# Fitting a nanobody to a bacterial cold-shock domain

Exposed aromatic rings bordered by lysines and polar groups pose a double problem: a binder must cover the rings while giving their neighbours either partners or access to water. Such is the site on this target, a bacterial cold-shock domain (CSD) protein. The binder was a nanobody, numbered here sequentially along its chain. None of these binders was made or tested, so all structures and binding effects are predictions.

Target sequence: MSDRQTGTVKWFDRVKGYGFIVQAQGPELFVHHKSVNGGHAVKQLIAGQPVSYIAAEGKLGKGMQAEHVEAL

Starting nanobody: QVKLEESGGGLVQAGGSLRLSCAASGRISSIDLMGWFRQTPGKERELVAAIPWSDGGAHYADSVKGRFTISRDNAKSTVYLQMNSLKPEDTAVYYCAAYDDERNSWYWGPGTQVTVSS

Predicted starting complex, target first:
Amino acid sequence: MSDRQTGTVKWFDRVKGYGFIVQAQGPELFVHHKSVNGGHAVKQLIAGQPVSYIAAEGKLGKGMQAEHVEAL
Amino acid sequence: QVKLEESGGGLVQAGGSLRLSCAASGRISSIDLMGWFRQTPGKERELVAAIPWSDGGAHYADSVKGRFTISRDNAKSTVYLQMNSLKPEDTAVYYCAAYDDERNSWYWGPGTQVTVSS
Repeated sequence: MSDRQTGTVKWFDRVKGYGFIVQAQGPELFVHHKSVNGGHAVKQLIAGQPVSYIAAEGKLGKGMQAEHVEAL
Repeated sequence: QVKLEESGGGLVQAGGSLRLSCAASGRISSIDLMGWFRQTPGKERELVAAIPWSDGGAHYADSVKGRFTISRDNAKSTVYLQMNSLKPEDTAVYYCAAYDDERNSWYWGPGTQVTVSS
């Protein structure tokens, strides 16, 4: 069972398609547009946007990043 | 594969400065973003600073704004972290990281220790 968490987008570069989320607990969490649920038109986030997500370890290493991200 | 090699860590007195370097080599064409993370024992790695591989502004953790500067030399495939006004709470292993857009994942260097004594 995966735990969904909530947080707030700290910044998101809409041209490059990535940014970071301020989590309620823990360090800032990387988010890439490919991990945002929905179609291409909804895969952009903005600073201050509340989101839900699953924190997961990336395939190449030990760093955590946001997956299954939904704008709230 | 992408290889990242850090250098420049060490022991420094509070208030001092260090400059970290990270050279990237290998298949770097899909790297969108490079940066520095740090980790103390028992904690997750946390963002310190990140800079886009192409045009765009650098991003910093709030705890280091005004003290640290990230920069990039594309000709050398190298990023730097200038760390000024160091504090004991900056003590950590500092990891160079490169985000690979194709794999949606970060490559990591082996890390370099920074120790700030009071």

At the start, binder Leu33 in CDR1 lay against target Tyr18 and Phe30. CDR2 met target Trp11 and Lys16, the framework covered target Phe20, and CDR3 reached target Phe30, His32, Lys34 and Gln65. Each design was made from the current lead and compared with it.

Design 1. The replacements L33P and G57F came out ahead in the prediction. Binder Pro33 kept leucine's contacts with target Tyr18 and Phe30, and its neighbour Asp32 now rested against the tyrosine and hydrogen-bonded to it through the side chain. Binder Phe57, in CDR2, found no lasting partner. Proline may have steadied CDR1, but neither replacement could be credited separately. This design became the current lead.

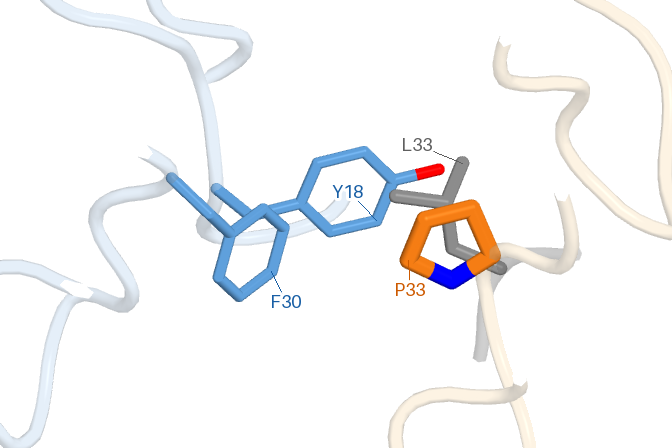
L33P beside target Tyr18 and Phe30, with the old side chain gray, the new one orange and the target's residues blue. Throughout, dashed lines are the polar contacts of just the one model drawn; the text counts only contacts that most of the models share.

Design 2. F57H with R103M was predicted to be harmless, with no gain. Neither binder position, in CDR2 and CDR3 respectively, held a steady contact before or after, which probably explains why even removing a charge mattered little. Neither replacement was kept.

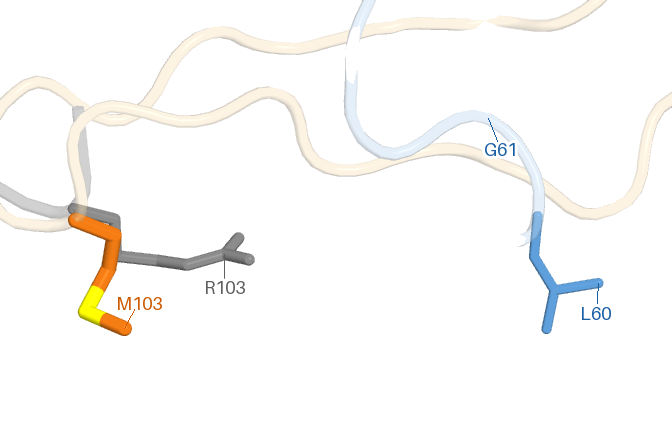
R103M near target Leu60 and Gly61.

Design 3. With A50I and S105G, the modelled interaction stayed about the same. The larger binder Ile50 reached target Trp11 as well as Phe20, while binder Gly105, like the serine, only grazed the target. Binder Asp32 lost its hold on target Tyr18, so gains and losses may have cancelled. The current lead stood.

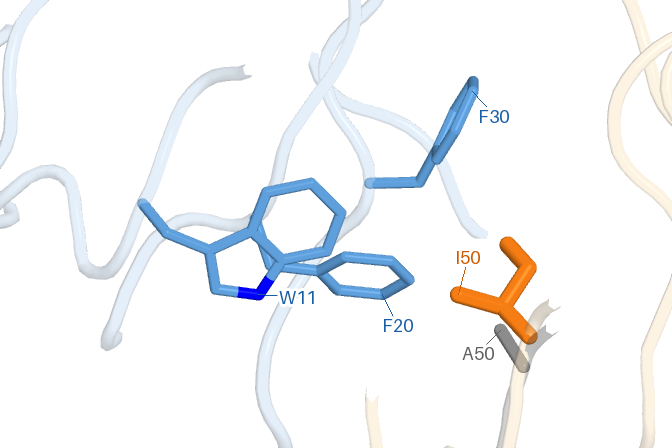
A50I with target Trp11, Phe20 and Phe30.

Design 4. D32A came out level in the prediction and was not adopted. Binder Asp32 had lain against target Tyr18 and hydrogen-bonded to it, whereas alanine scarcely reached the ring. That bond apparently contributed little, as is common where water can take a partner's place.

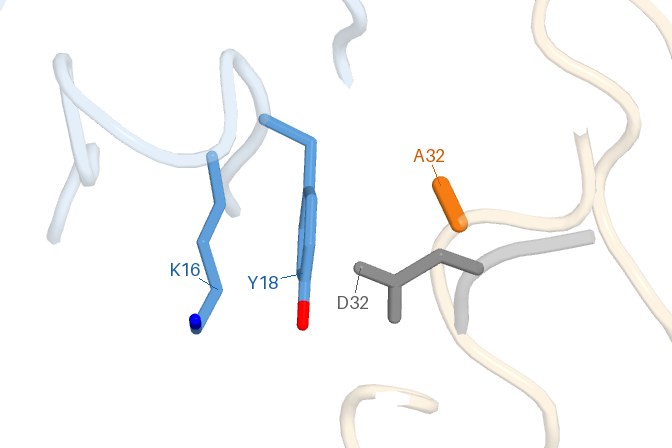
D32A near target Lys16 and Tyr18.

Design 5. S105D was predicted to be helpful. The binder's serine had only brushed target Gln65; aspartate hydrogen-bonded to it and settled against target Lys62. Binder Arg103 and Asn104 also gained backbone hydrogen bonds with that lysine. A short, acidic hydrogen-bond acceptor seemed to suit this lysine-bearing loop, and Asp105 joined the current lead.

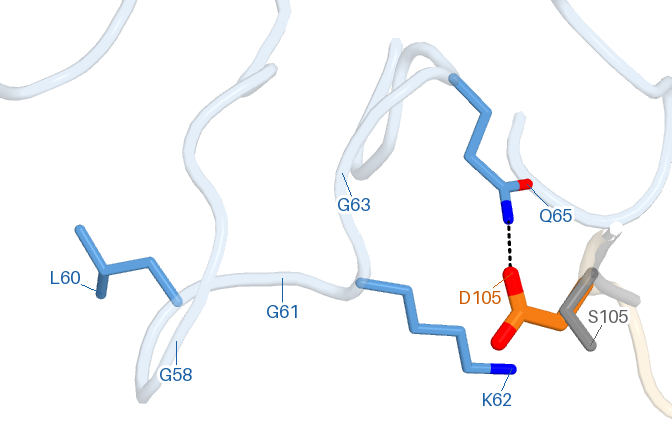
S105D among target Leu60, Gly61, Lys62 and Gln65.

Design 6. The predicted effect of P33F and D105E was strongly negative. The nanobody could no longer be placed reliably, so there were no new contacts to read. Phenylalanine might have crowded target Tyr18 and Phe30, or the longer glutamate might have fitted poorly at target Lys62 and Gln65. Both were discarded.

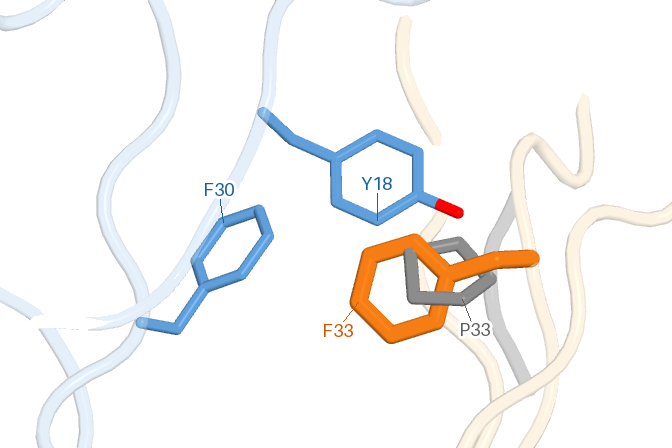
P33F with target Tyr18 and Phe30.

Design 7. Y99F and N104S left the nanobody about as likely to bind, by the model. Binder Phe99 still touched target Phe30, His32 and Gln65, although it lacked the hydroxyl that had bonded to the glutamine. Binder Ser104 kept the backbone bonds with target Lys62 and Gln65 and exchanged a hydrogen bond to target Ser35 for one to His32. The ring and backbone contacts apparently sufficed. The current lead was unchanged.

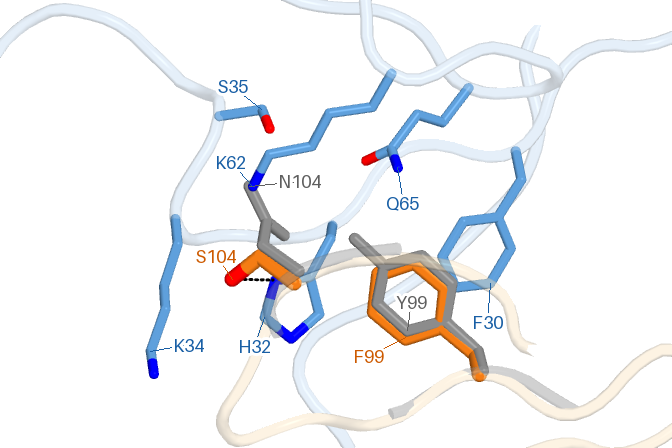
N104S and Y99F with target Phe30, His32, Ser35, Lys62 and Gln65.

Design 8. Together, P33L and P52S had a neutral predicted effect. Binder Leu33 touched target Phe20 in addition to Tyr18 and Phe30. Binder Ser52 stayed against target Lys16, but CDR2 changed its contacts: hydrogen bonds from Ser54 and the Asp55 backbone to that lysine gave way to an Asp55 salt bridge, and Phe57 reached target Trp11. The pair was not carried forward.

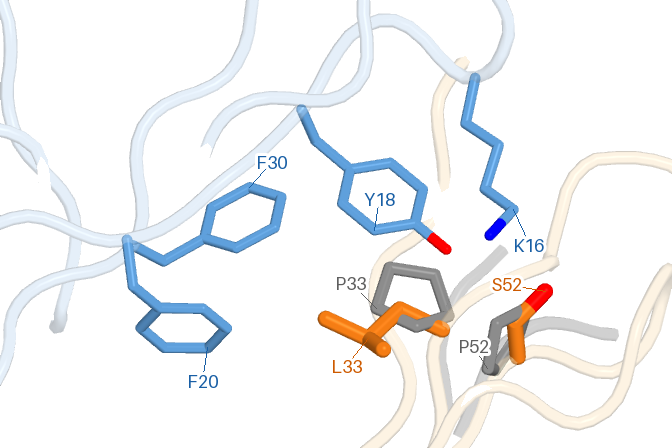
P33L and P52S with target Lys16, Tyr18, Phe20 and Phe30.

Design 9. D101A with D105E came out far behind in the prediction. Binder Ala101 preserved the backbone bond to target Lys34. Binder Glu105, however, left target Lys62 and Gln65 for Lys59, and framework Arg45 moved from target Met64 to sit near the like-charged Lys62. The longer acid may have redirected the loop, though it was not tried alone. The pair was dropped.

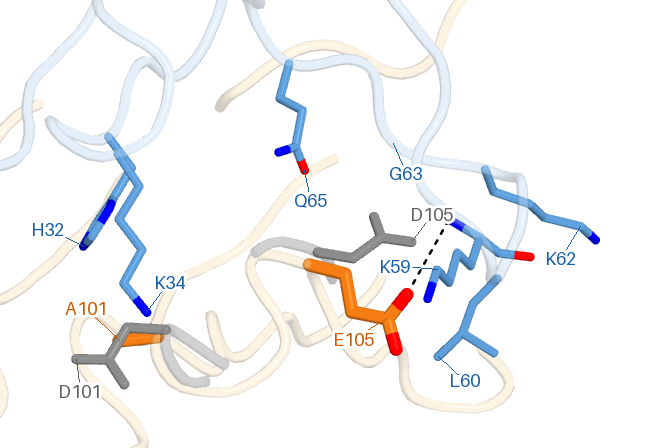
D105E and D101A with target Lys34, Lys59, Lys62 and Gln65.

Design 10. P52W and H59I made binding much less likely, by the model, and were rejected. No dependable arrangement of the complex emerged. Binder His59 had touched target Lys10, Trp11 and Phe20 and hydrogen-bonded to Trp11 and Glu28. An isoleucine side chain cannot make such bonds, and tryptophan may have been too bulky beside target Lys16.

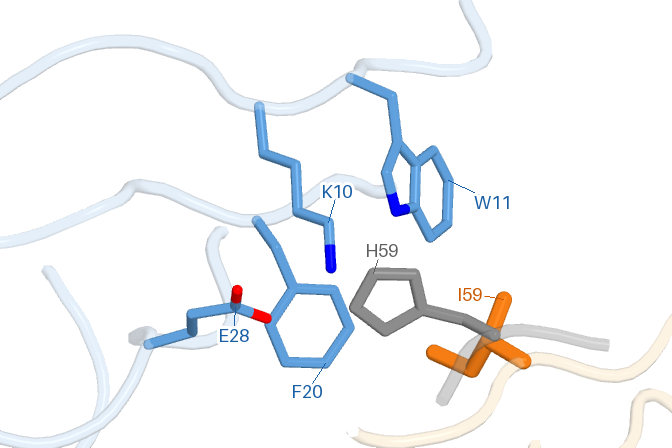
H59I with target Lys10, Trp11, Phe20 and Glu28.

Design 11. After P33T and Y99F, the modelled interaction became much weaker. Binder Thr33 touched target Tyr18 but no longer Phe30, and binder Asp32 turned from that tyrosine to target His32. Binder Phe99 kept its ring contacts and had been tolerated in design 7, so suspicion fell on the polar, branched threonine facing aromatic rings. The current lead was retained.

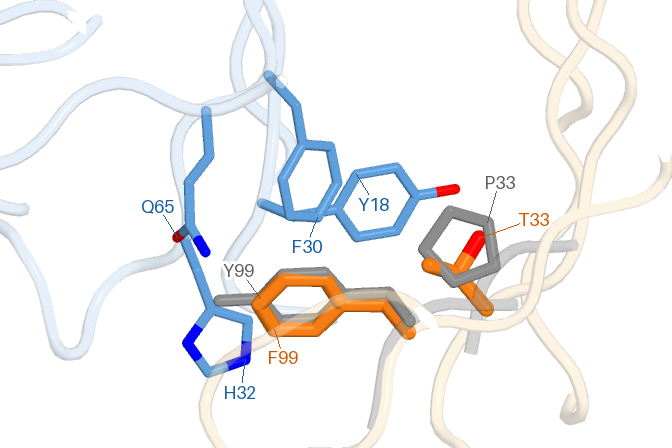
Y99F and P33T with target Tyr18, Phe30, His32 and Gln65.

Design 12. P33L alone was predicted to be very harmful and was not kept. Leucine still met target Tyr18 and Phe30, but binder Asp32 lost its hydrogen bond to the tyrosine, and binder Ala50 and His59 came off target Phe20. Proline's value may therefore lie in how it seats the surrounding residues. Design 8 differed only by having Ser52, which apparently offset the cost of leucine.

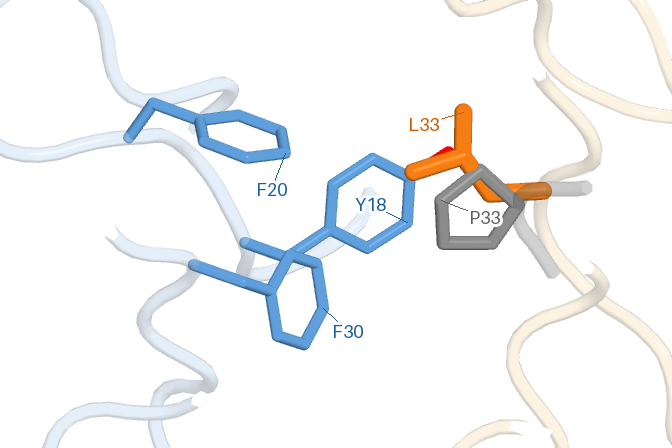
P33L with target Tyr18, Phe20 and Phe30.

Design 13. For P33L combined with Y99H, the predicted effect was negative. Binder Leu33 kept proline's aromatic partners, while binder His99 stayed on target Phe30 and His32 but lost Gln65. The nanobody shifted on the target, and framework Phe37 and Arg45 left target Met64. Given design 12, leucine was the likelier cause. The current lead stayed in place.

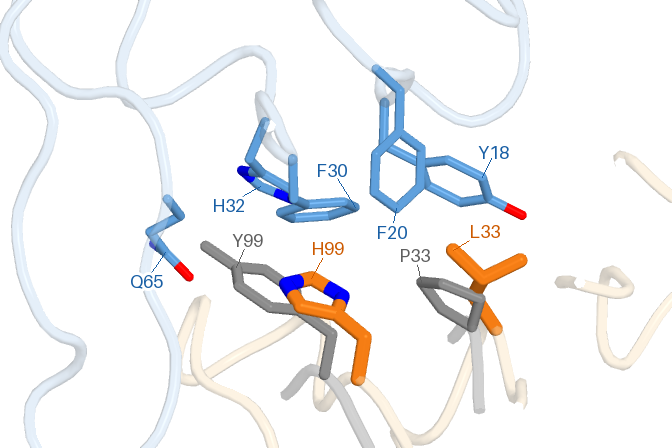
Y99H and P33L with target Tyr18, Phe30, His32 and Gln65.

Design 14. With P52S and Y99H, the modelled interaction grew stronger. Binder His99 lay against target Phe30 and His32 and retained tyrosine's hydrogen bond to Gln65, while binder Asn104 gained contact with target His32, perhaps given room by the smaller ring. Binder Ser52 remained beside target Lys16. As in design 8, binder Asp55 formed a salt bridge with that lysine and binder Phe57 met target Trp11, suggesting that serine let CDR2 resettle. Although binder Asp105 lost its bond to target Gln65, both replacements entered the current lead.

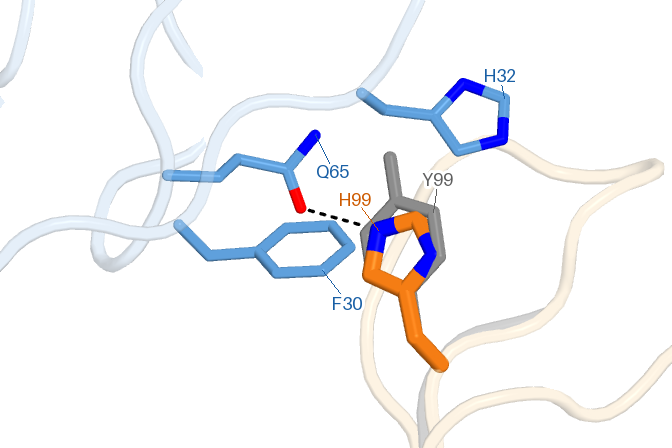
Y99H with target Phe30, His32 and Gln65.

Design 15. F57V and H59T came out behind in the prediction. Binder Val57 lost the ring's contact with target Trp11. Binder Thr59 still touched target Trp11 and Phe20 and hydrogen-bonded to Lys10 and Trp11, but no longer to Glu28. The salt bridge from binder Asp62 to target Lys10 also disappeared. The smaller side chains probably covered this patch less well, and neither was kept.

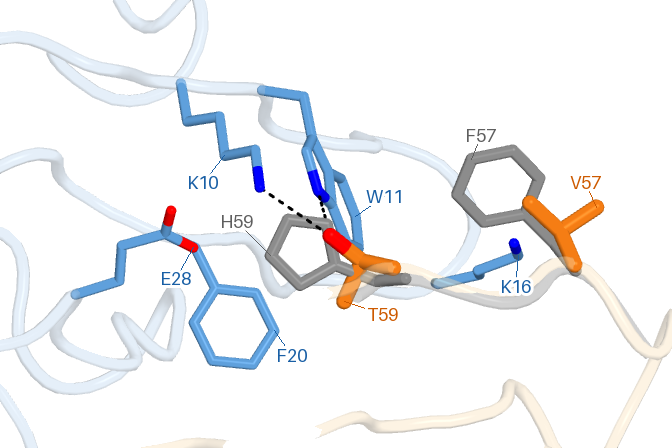
H59T and F57V with target Lys10, Trp11, Phe20 and Glu28.

Design 16. F57G and H99Y, both returns to starting residues, were predicted to be harmful. Glycine offered no side chain to target Trp11. Binder Tyr99 contacted target Phe30, His32 and Gln65, but binder Asn104 lost its contact with target His32 and its side-chain bonds to Ser35 and Gln65. Either replacement could have been responsible, and the current lead stood.

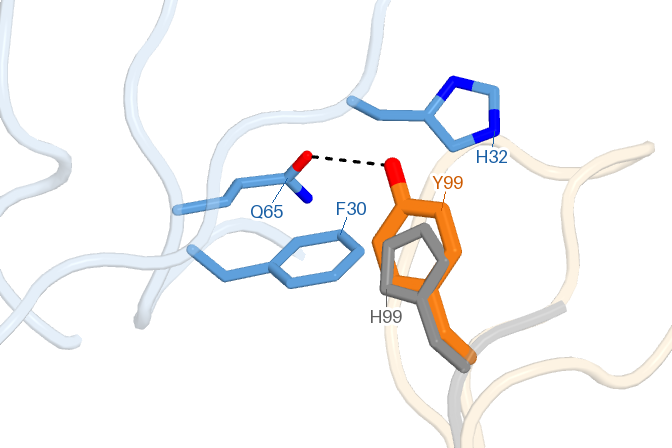
H99Y with target Phe30, His32 and Gln65.

Design 17. A50S with N104D had a strongly negative predicted effect. Binder Ser50 remained on target Phe20, bringing a hydroxyl to a nonpolar contact. Binder Asp104 kept the hydrogen bonds to target Ser35 and Gln65, but lost contact with Lys34 and the backbone bonds with Lys62 and Gln65. The tolerated serine in design 7 had preserved those backbone bonds, hinting that they mattered. Both replacements were set aside.

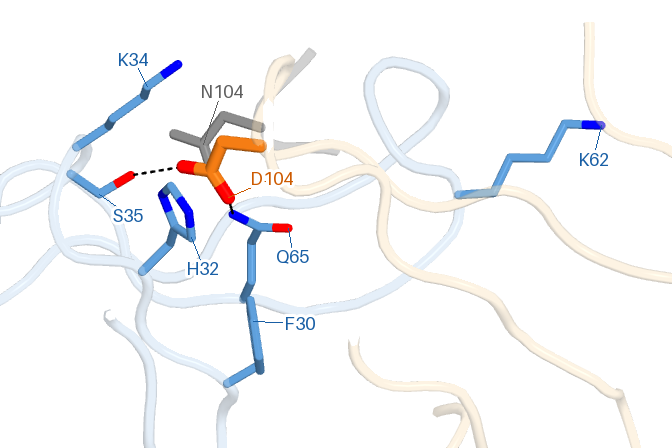
N104D with target His32, Lys34, Ser35, Lys62 and Gln65.

Design 18. S52M and H59Y left the nanobody far less likely to bind, by the model. Binder Met52 exchanged target Lys16 for Trp11, Asp13 and Tyr18, and binder Asp55 lost its salt bridge. Binder Tyr59 kept most of histidine's contacts but not the hydrogen bond to target Trp11. The added bulk may have unseated CDR2 even as it reached new partners. The design was rejected.

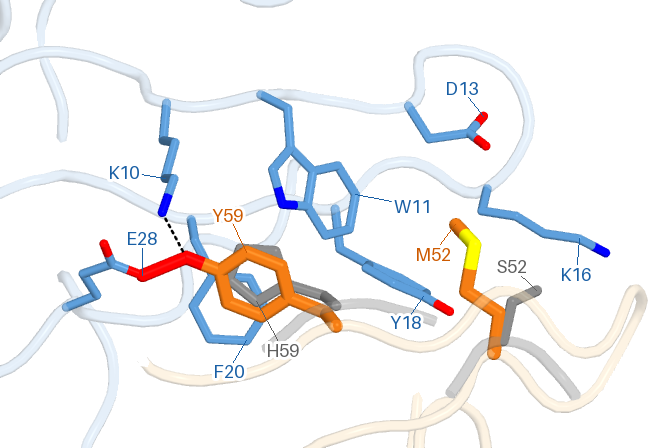
H59Y and S52M with target Lys10, Trp11, Asp13, Lys16, Tyr18 and Glu28.

Design 19. H59R weakened the modelled interaction and was not kept. Binder Arg59 touched only target Trp11, giving up Lys10, Phe20 and histidine's hydrogen bonds. Binder Ala50 and Phe57 also lost their aromatic partners. A long, positive side chain near target Lys10 seemed a poor substitute for a compact polar ring.

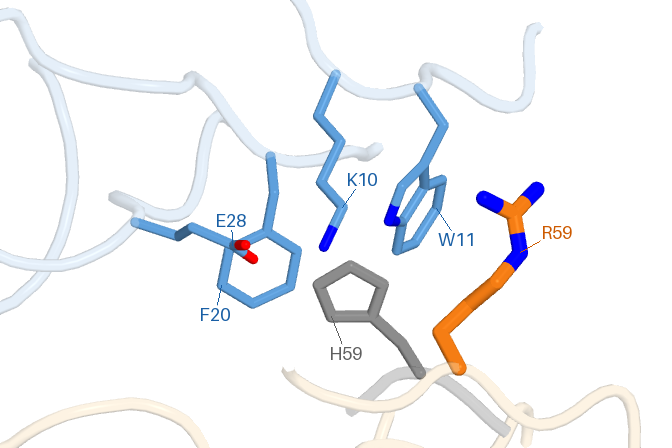
H59R with target Lys10, Trp11, Phe20 and Glu28.

The best overall was design 14, carrying L33P, P52S, G57F, Y99H and S105D. It came out far ahead of the starting nanobody in the prediction, with a confidently modelled interface.

Final nanobody: QVKLEESGGGLVQAGGSLRLSCAASGRISSIDPMGWFRQTPGKERELVAAISWSDGFAHYADSVKGRFTISRDNAKSTVYLQMNSLKPEDTAVYYCAAHDDERNDWYWGPGTQVTVSS

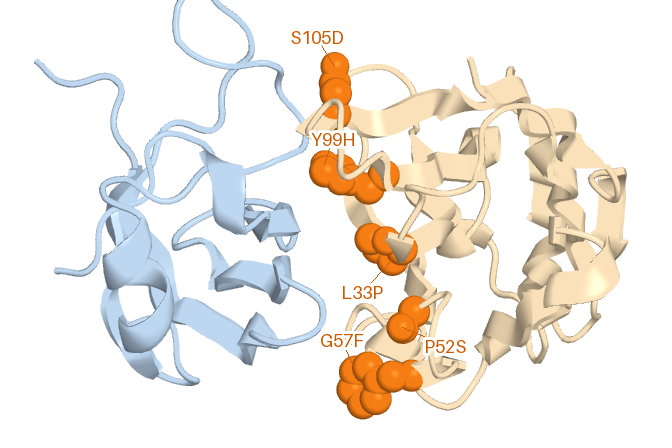
The whole final complex, with the target pale blue, the binder pale orange and the side chains that differ from the start as orange spheres.

The predictions favored compact side chains over this target's aromatic face: binder Pro33 on target Tyr18 and Phe30, binder His59 among target Trp11, Phe20 and Glu28, and a ring at binder position 99 against target Phe30 and His32. Histidine served best there when accompanied by binder Ser52, with which binder Phe57 reached target Trp11 and binder Asp55 paired with target Lys16. At the polar edge, they favored the short acid of binder Asp105 beside target Lys62, and binder Asn104 with its backbone bonds to target Lys62 and Gln65 intact.

The predictions disfavored arginine at binder position 59, and leucine at 33 unless Ser52 was present. On the less certain evidence of paired replacements, they also argued against phenylalanine or threonine at binder position 33, bulky residues at 52, small ones at 57, other substitutes for His59, aspartate at 104 and glutamate at 105.